# Designing a minibinder for a Mesorhizobium DUF7352 protein

How can a small helical protein grip a surface that mixes aromatic rings, prolines, exposed backbone and charges of both signs? That is the problem posed by this site on the DUF7352 domain-containing protein from Mesorhizobium. All structures and binding effects here are computed, not measured.

Target sequence: MGDKLNTIWKFKLSHEAAQSIKVPREYSFLSIGLDRDDHRCIWLMVNADAPPVQLEIIKVATGDRPVPHLGDYLGTISQDGNIWHYFTGPGHAGNTRTSFHYHTRSNG

Starting binder: MKFKSKEEALEYVYEKAEFYADEKDEDTLRQLISYVKRRVKGTFKGEEAAEILAEFLNYLEELRRKQ

In silico complex, binder last:
Amino acid sequence: MGDKLNTIWKFKLSHEAAQSIKVPREYSFLSIGLDRDDHRCIWLMVNADAPPVQLEIIKVATGDRPVPHLGDYLGTISQDGNIWHYFTGPGHAGNTRTSFHYHTRSNG
Amino acid sequence: MKFKSKEEALEYVYEKAEFYADEKDEDTLRQLISYVKRRVKGTFKGEEAAEILAEFLNYLEELRRKQ
Repeated sequence: MGDKLNTIWKFKLSHEAAQSIKVPREYSFLSIGLDRDDHRCIWLMVNADAPPVQLEIIKVATGDRPVPHLGDYLGTISQDGNIWHYFTGPGHAGNTRTSFHYHTRSNG
Repeated sequence: MKFKSKEEALEYVYEKAEFYADEKDEDTLRQLISYVKRRVKGTFKGEEAAEILAEFLNYLEELRRKQ
């Protein structure tokens, strides 16, 4: 069981500028984009046996001023004539596979 | 990874249900349920696997109604 990332999970994103999703605490970012049903989603490699934590996701439109203290850039989604840029929140900078919520790279 | 006993498996599935009871994302829930099914079927067969999975699903549903 341990620390190994053992599967890939998809997590649906809301349309809000800032959101929090529950993910296994041991994860690594793979991709962000649209699924087959045109839902905005993020794909993570996860250790599905690990307890969950909250991961902050922030959306910024092209041309808008970015909020201060964004985390890592995840990707850009083009949908319905809009272009949205996604980032983790500031507490998630350095998105690594070994990320206990109290022992992330930004905390350590 | 295999469970050492039915008791250990029940403890595992109850814990997973509690962790995700408030989850609103259907994809997350389906992926969790699929993973739990795989773990249980890795140790238990037939009626015993079905019993453990029924316990998991019933408890998960009970907890989610209280959200």

Every mutation is made in the binder. Each trial is compared with the parent sequence, the best design up to that point.

## Helix 2 and the target's strands

Problem 1. What do Q31Y and L32A, both in helix 2, do together?

Solution. Predicted affinity decreases. Both original residues rest against target Trp9, and Gln31 also touches target Lys10 and hydrogen-bonds to its backbone. The variant cannot be placed reliably, so its contacts are unknown.

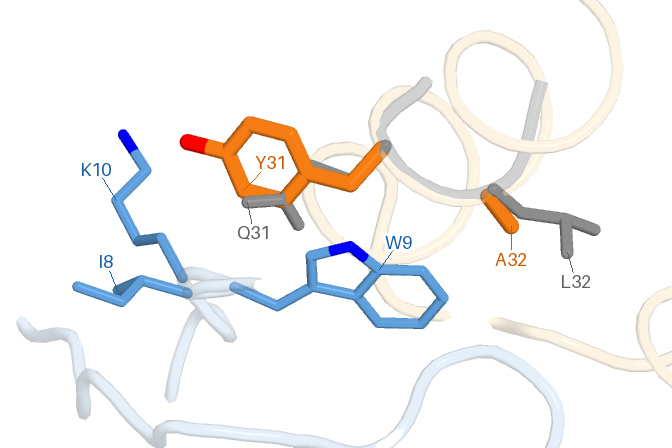
Q31Y and L32A overlaid on the parent pose near target Ile8, Trp9 and Lys10, with old side chains gray, new ones orange and target residues blue. The close-ups each come from a single predicted structure, whose polar contacts are dashed; the text goes by what most predictions agree on, which may be fewer bonds.

Problem 2. How does the binder fare with loop mutation D25F, plus D27Y and Y35I in helix 2?

Solution. The trio is expected to reduce affinity. In the parent sequence, Asp25 hydrogen-bonds to the target's Lys12 backbone, Asp27 forms salt bridges with target Lys10 and Lys12, and Tyr35 hydrogen-bonds to target Asp49. No dependable pose emerges, perhaps because these polar links are disrupted.

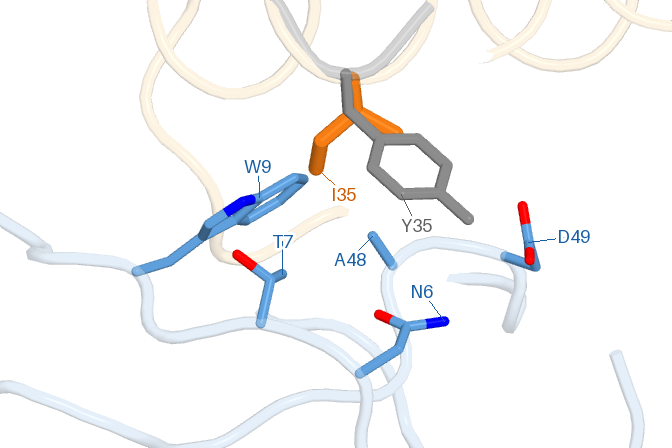
Y35I overlaid on the parent pose near target Asn6, Ala48 and Asp49.

Problem 3. What happens with Q31M alone?

Solution. Predicted affinity falls, and the pose becomes uncertain. Methionine is about as long as glutamine but has no amide, suggesting that the hydrogen bond to the target's Lys10 backbone matters.

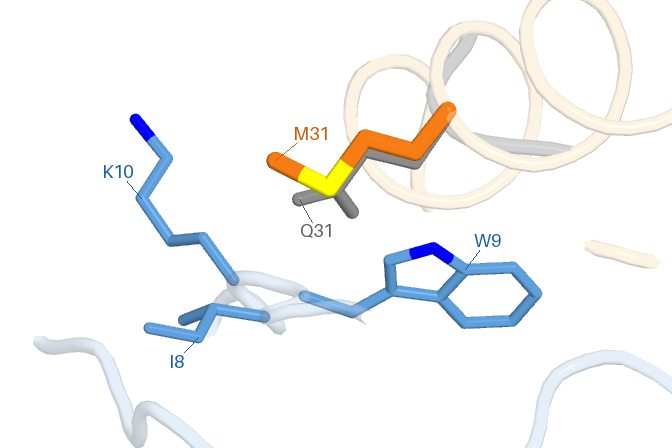
Q31M beside target Ile8, Trp9 and Lys10.

Problem 4. What follows from pairing Q31Y with G42K, farther along helix 2?

Solution. This pair lowers predicted affinity, so the starting binder remains the parent sequence. Binder Gly42 has no lasting target contact, whereas tyrosine replaces the amide that reaches target Lys10. The new contacts are unresolved, and the two effects cannot be separated.

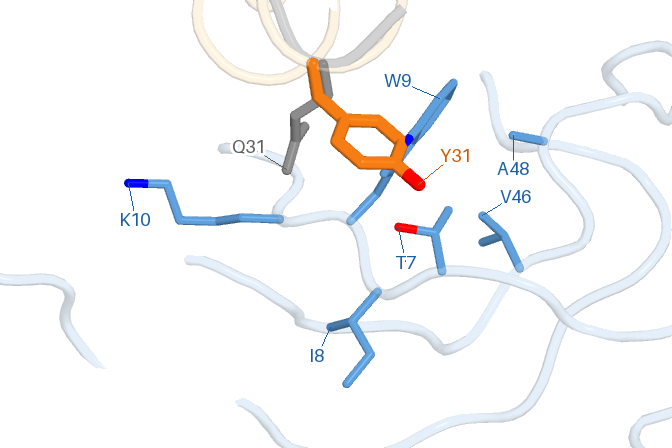
Q31Y overlaid on the parent pose near target Trp9, Lys10 and Ala48.

## Both helices and the connecting loop

Problem 5. What results from K6R and Y20W in helix 1, with L32V in helix 2?

Solution. Predicted affinity increases, and all three mutations enter the parent sequence. Trp20 keeps tyrosine's contacts with target Trp9, Lys22 and Pro52 and adds Val23 and Pro24. Val32 still touches target Trp9, while position 6 makes no steady contact. Elsewhere, binder Lys16 loses its bond to the target's Ala48 backbone, and binder Asp27 lets go of target Lys10. The larger ring's nonpolar coverage may outweigh these losses, although Y20W is not tested alone.

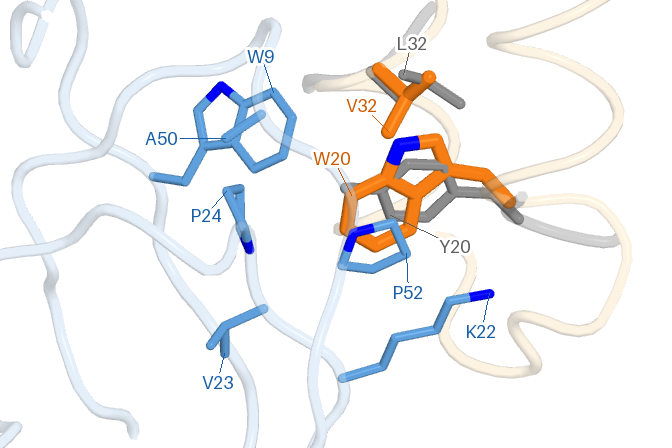
Y20W and L32V with target Trp9, Lys22, Val23, Pro24 and Pro52.

Problem 6. How does K16E, a charge reversal in helix 1, affect the design?

Solution. It is expected to reduce affinity sharply. Lys16 lies against target Asp49 and hydrogen-bonds to its backbone. Glutamate cannot donate that bond and probably repels the aspartate, which could explain the lack of a clear pose.

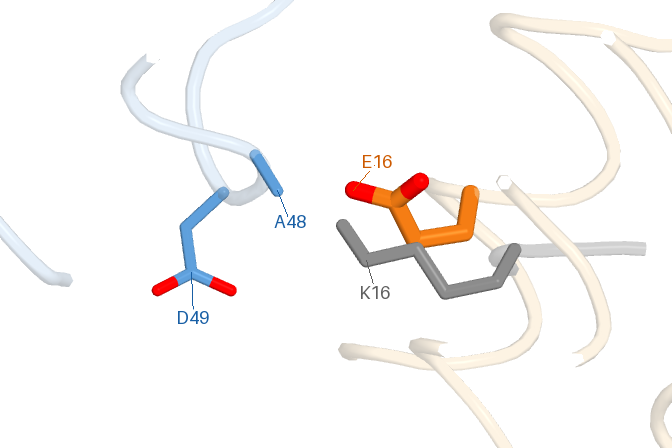
K16E beside target Ala48 and Asp49.

Problem 7. What does Q31Y do by itself in this parent sequence?

Solution. Predicted affinity drops steeply, with no trustworthy placement. Gln31 touches target Trp9 and bonds to the target's Lys10 backbone. Since both tyrosine and methionine fare poorly, the position appears to need the amide's hydrogen-bonding geometry more than nonpolar bulk.

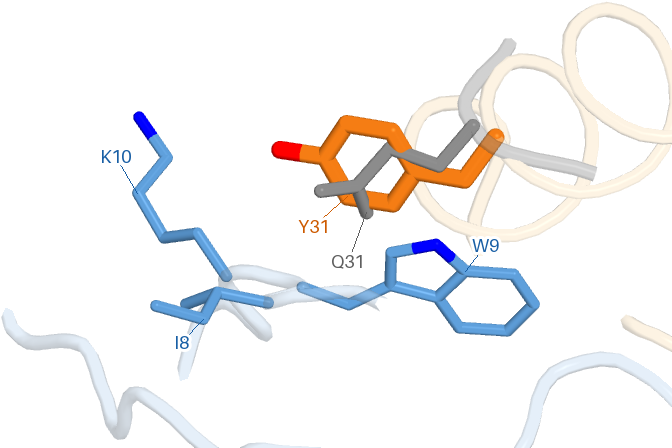
Q31Y beside target Ile8, Trp9 and Lys10.

Problem 8. What is the effect of Q31M with R39Q, both in helix 2?

Solution. A large decrease in affinity is predicted. The pair removes the amide facing target Lys10 and the positive charge that pairs with target Asp49. The pose is unresolved, as is each mutation's share of the loss.

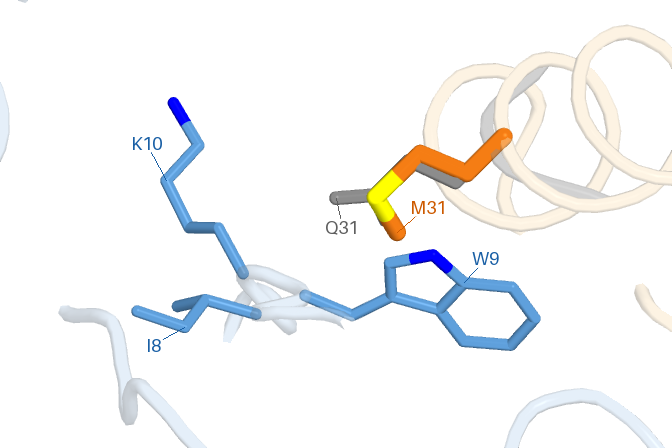
Q31M with target Ile8, Trp9 and Lys10.

Problem 9. How do F19L in helix 1 and D22N in the loop perform?

Solution. They are expected to reduce affinity greatly. Phe19 lies against target Pro51 and Pro52, its backbone bonding to target Lys22, which also forms a salt bridge with binder Asp22. The variant has no settled pose. Aromatic rings pack well against proline and asparagine is uncharged, so either mutation could contribute.

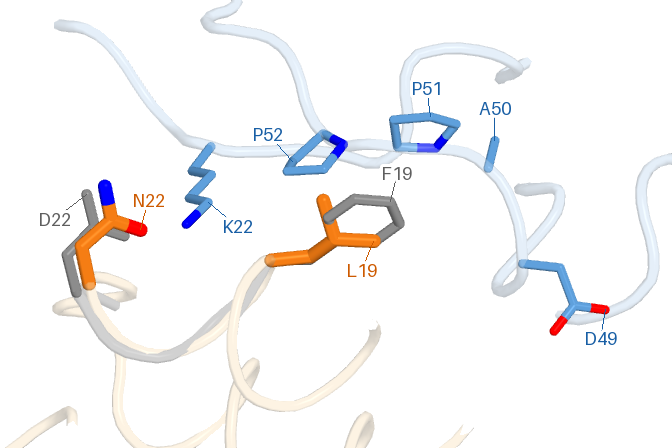
F19L and D22N overlaid on the parent pose near target Lys22, Pro51 and Pro52.

Problem 10. What if helix 2 carries D27W, Q31F and R39H?

Solution. Predicted affinity plunges. The original side chains make polar links to target Lys12, the Lys10 backbone and Asp49, respectively. The new rings probably cannot reproduce them, though no reliable pose is available to check.

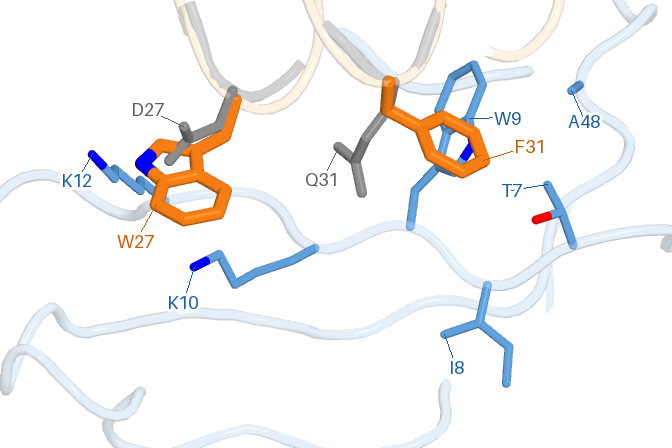
Q31F and D27W overlaid on the parent pose near target Trp9, Lys10 and Lys12.

## Around target Phe11 and its flanking lysines

Problem 11. What does T28L do in helix 2?

Solution. This mutation is expected to enhance affinity greatly and is carried forward. Thr28 touches only target Phe11, whereas Leu28 reaches both Phe11 and Trp9, plausibly filling nonpolar space beside the two rings. Binder Asp25 now rests against target Lys12, and binder Asp27 regains its salt bridge with target Lys10, though it also nears the like-charged target Asp35.

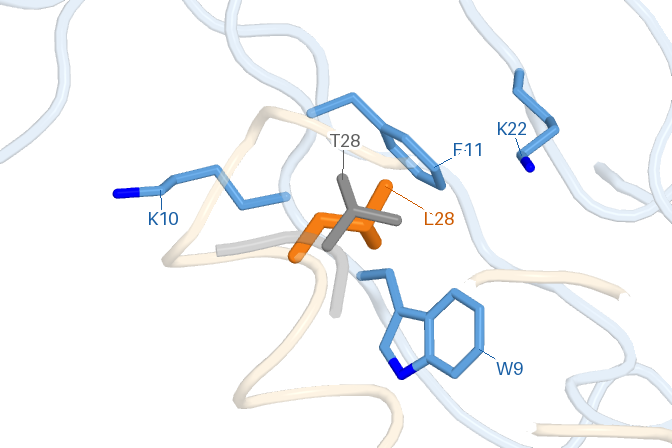
T28L with target Trp9, Lys10, Phe11 and Lys22.

Problem 12. What comes of combining W20K in helix 1, D25E in the loop and R39H in helix 2?

Solution. Predicted affinity decreases markedly, and the binder's placement is unclear. Trp20's broad contact around target Trp9 and Arg39's salt bridge to target Asp49 are probably lost. The longer Glu25 may also misalign the bond to the target's Lys12 backbone.

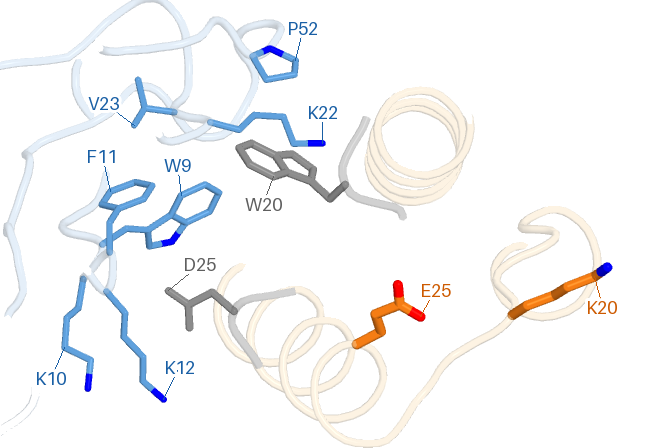
W20K and D25E overlaid on the parent pose near target Trp9, Lys12, Lys22 and Pro52.

Problem 13. How does D27W fare alone?

Solution. Expected affinity is far lower. Asp27 forms salt bridges with target Lys10 and Lys12, while tryptophan merely leans on Lys10. Those charge pairs seem worth more than relief from repulsion by target Asp35.

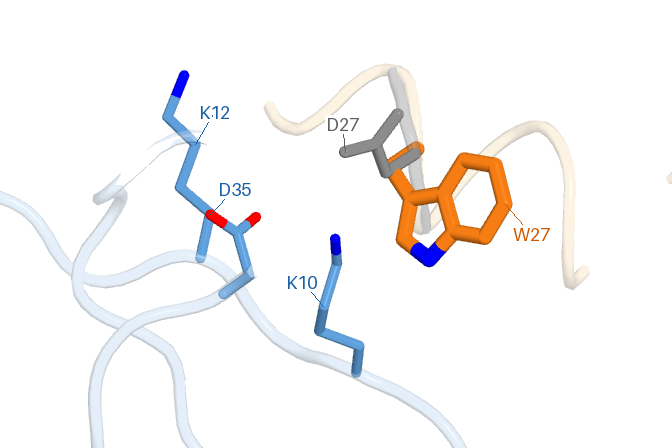
D27W with target Lys10, Lys12 and Asp35.

## Helix 1 and the target's Asp49 loop

Problem 14. What do the conservative helix 1 mutations K16R and F19Y produce?

Solution. Predicted affinity rises, and both join the parent sequence. Arg16 retains lysine's packing and backbone hydrogen bond with target Asp49 and adds a salt bridge to it. Tyr19 keeps phenylalanine's contacts with target Lys22, Pro51 and Pro52. The new bridge is a plausible cause, but neither mutation is isolated.

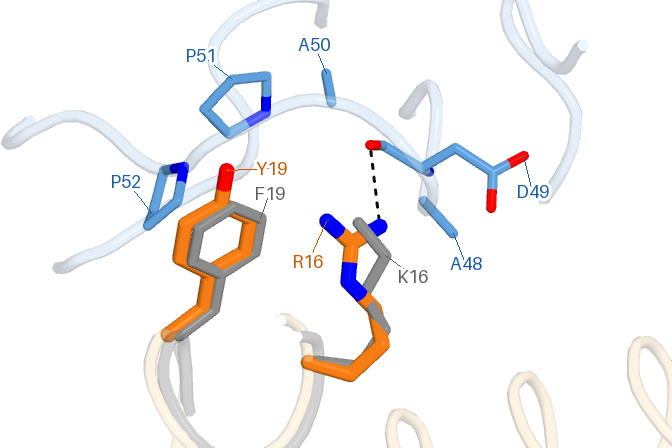
F19Y and K16R with target Asp49, Pro51 and Pro52.

Problem 15. What about E8I, earlier in helix 1?

Solution. Predicted affinity is essentially unchanged, and the parent sequence keeps Glu8. Neither side chain holds a persistent contact with the target, which probably explains the indifference.

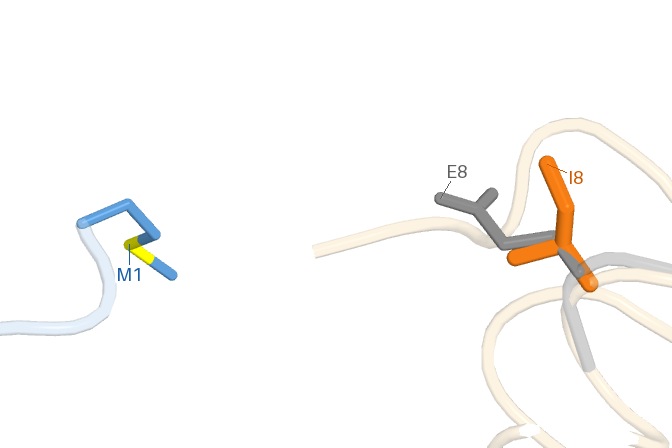
E8I with target Met1.

Problem 16. How does the design respond to Y19E and W20K in helix 1, plus L28I in helix 2?

Solution. The combination is expected to reduce affinity severely and yields no credible pose. Charged groups replace the rings covering target Pro24, Pro51 and Pro52, while isoleucine reshapes the side chain facing target Trp9 and Phe11. Poorer nonpolar packing is a likely reason.

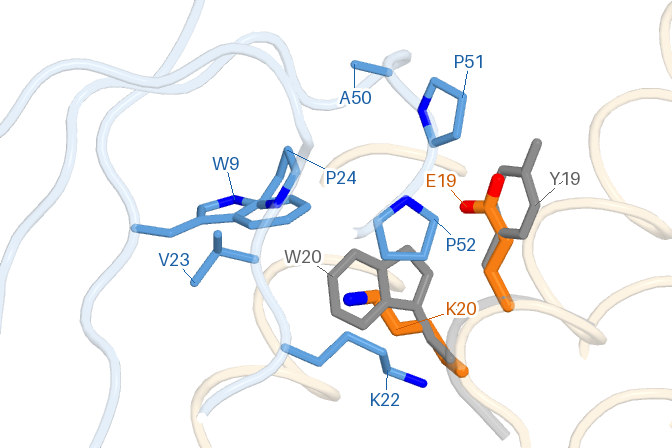
W20K and Y19E overlaid on the parent pose near target Trp9, Pro24, Pro51 and Pro52.

Problem 17. What happens when R16K accompanies loop mutation E23K?

Solution. Predicted affinity falls heavily, leaving the pose undefined. Arg16 forms a salt bridge with target Asp49, and Glu23 only grazes target Lys22. Earlier binders dock with Lys16, so repulsion between binder Lys23 and target Lys22 may contribute, but the contacts do not fully explain the drop.

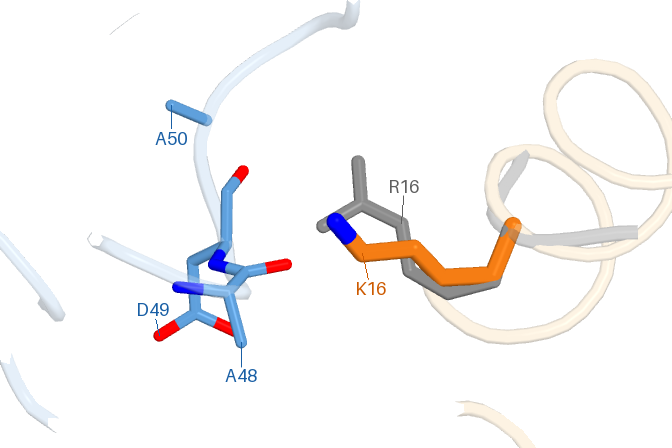
R16K overlaid on the parent pose near target Ala48, Asp49 and Ala50.

## The whole interface

The best design comes from trial 14 and carries K6R, K16R, F19Y, Y20W, T28L and L32V. Its interface is modelled with confidence, and its predicted affinity is far above that of the starting binder.

Final sequence: MKFKSREEALEYVYERAEYWADEKDEDLLRQVISYVKRRVKGTFKGEEAAEILAEFLNYLEELRRKQ

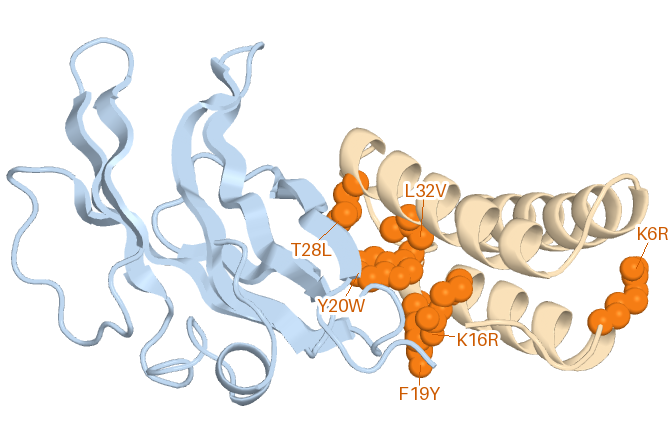
The final complex, with the target pale blue, the binder pale orange and mutated side chains as orange spheres.

The predictions favor a nonpolar center ringed by specific polar contacts. At the center, binder Leu28 covers target Trp9 and Phe11, with Val32 alongside. Aromatic residues at binder positions 19 and 20 cover the target's prolines, although the evidence for them comes from combined mutations.

Around this center, the models prefer Gln31 for the target's Lys10 backbone, Asp27 for target Lys10 and Lys12, and a positive residue at position 16 for target Asp49. The best design also keeps binder Asp22 and Asp25 facing target lysines, and binder Tyr12, Tyr35 and Arg39 around target Asp49. The predictions argue against an acid at binder position 16, charged replacements for the rings at 19 and 20, and trading the polar groups at 27 or 31 for hydrophobic bulk.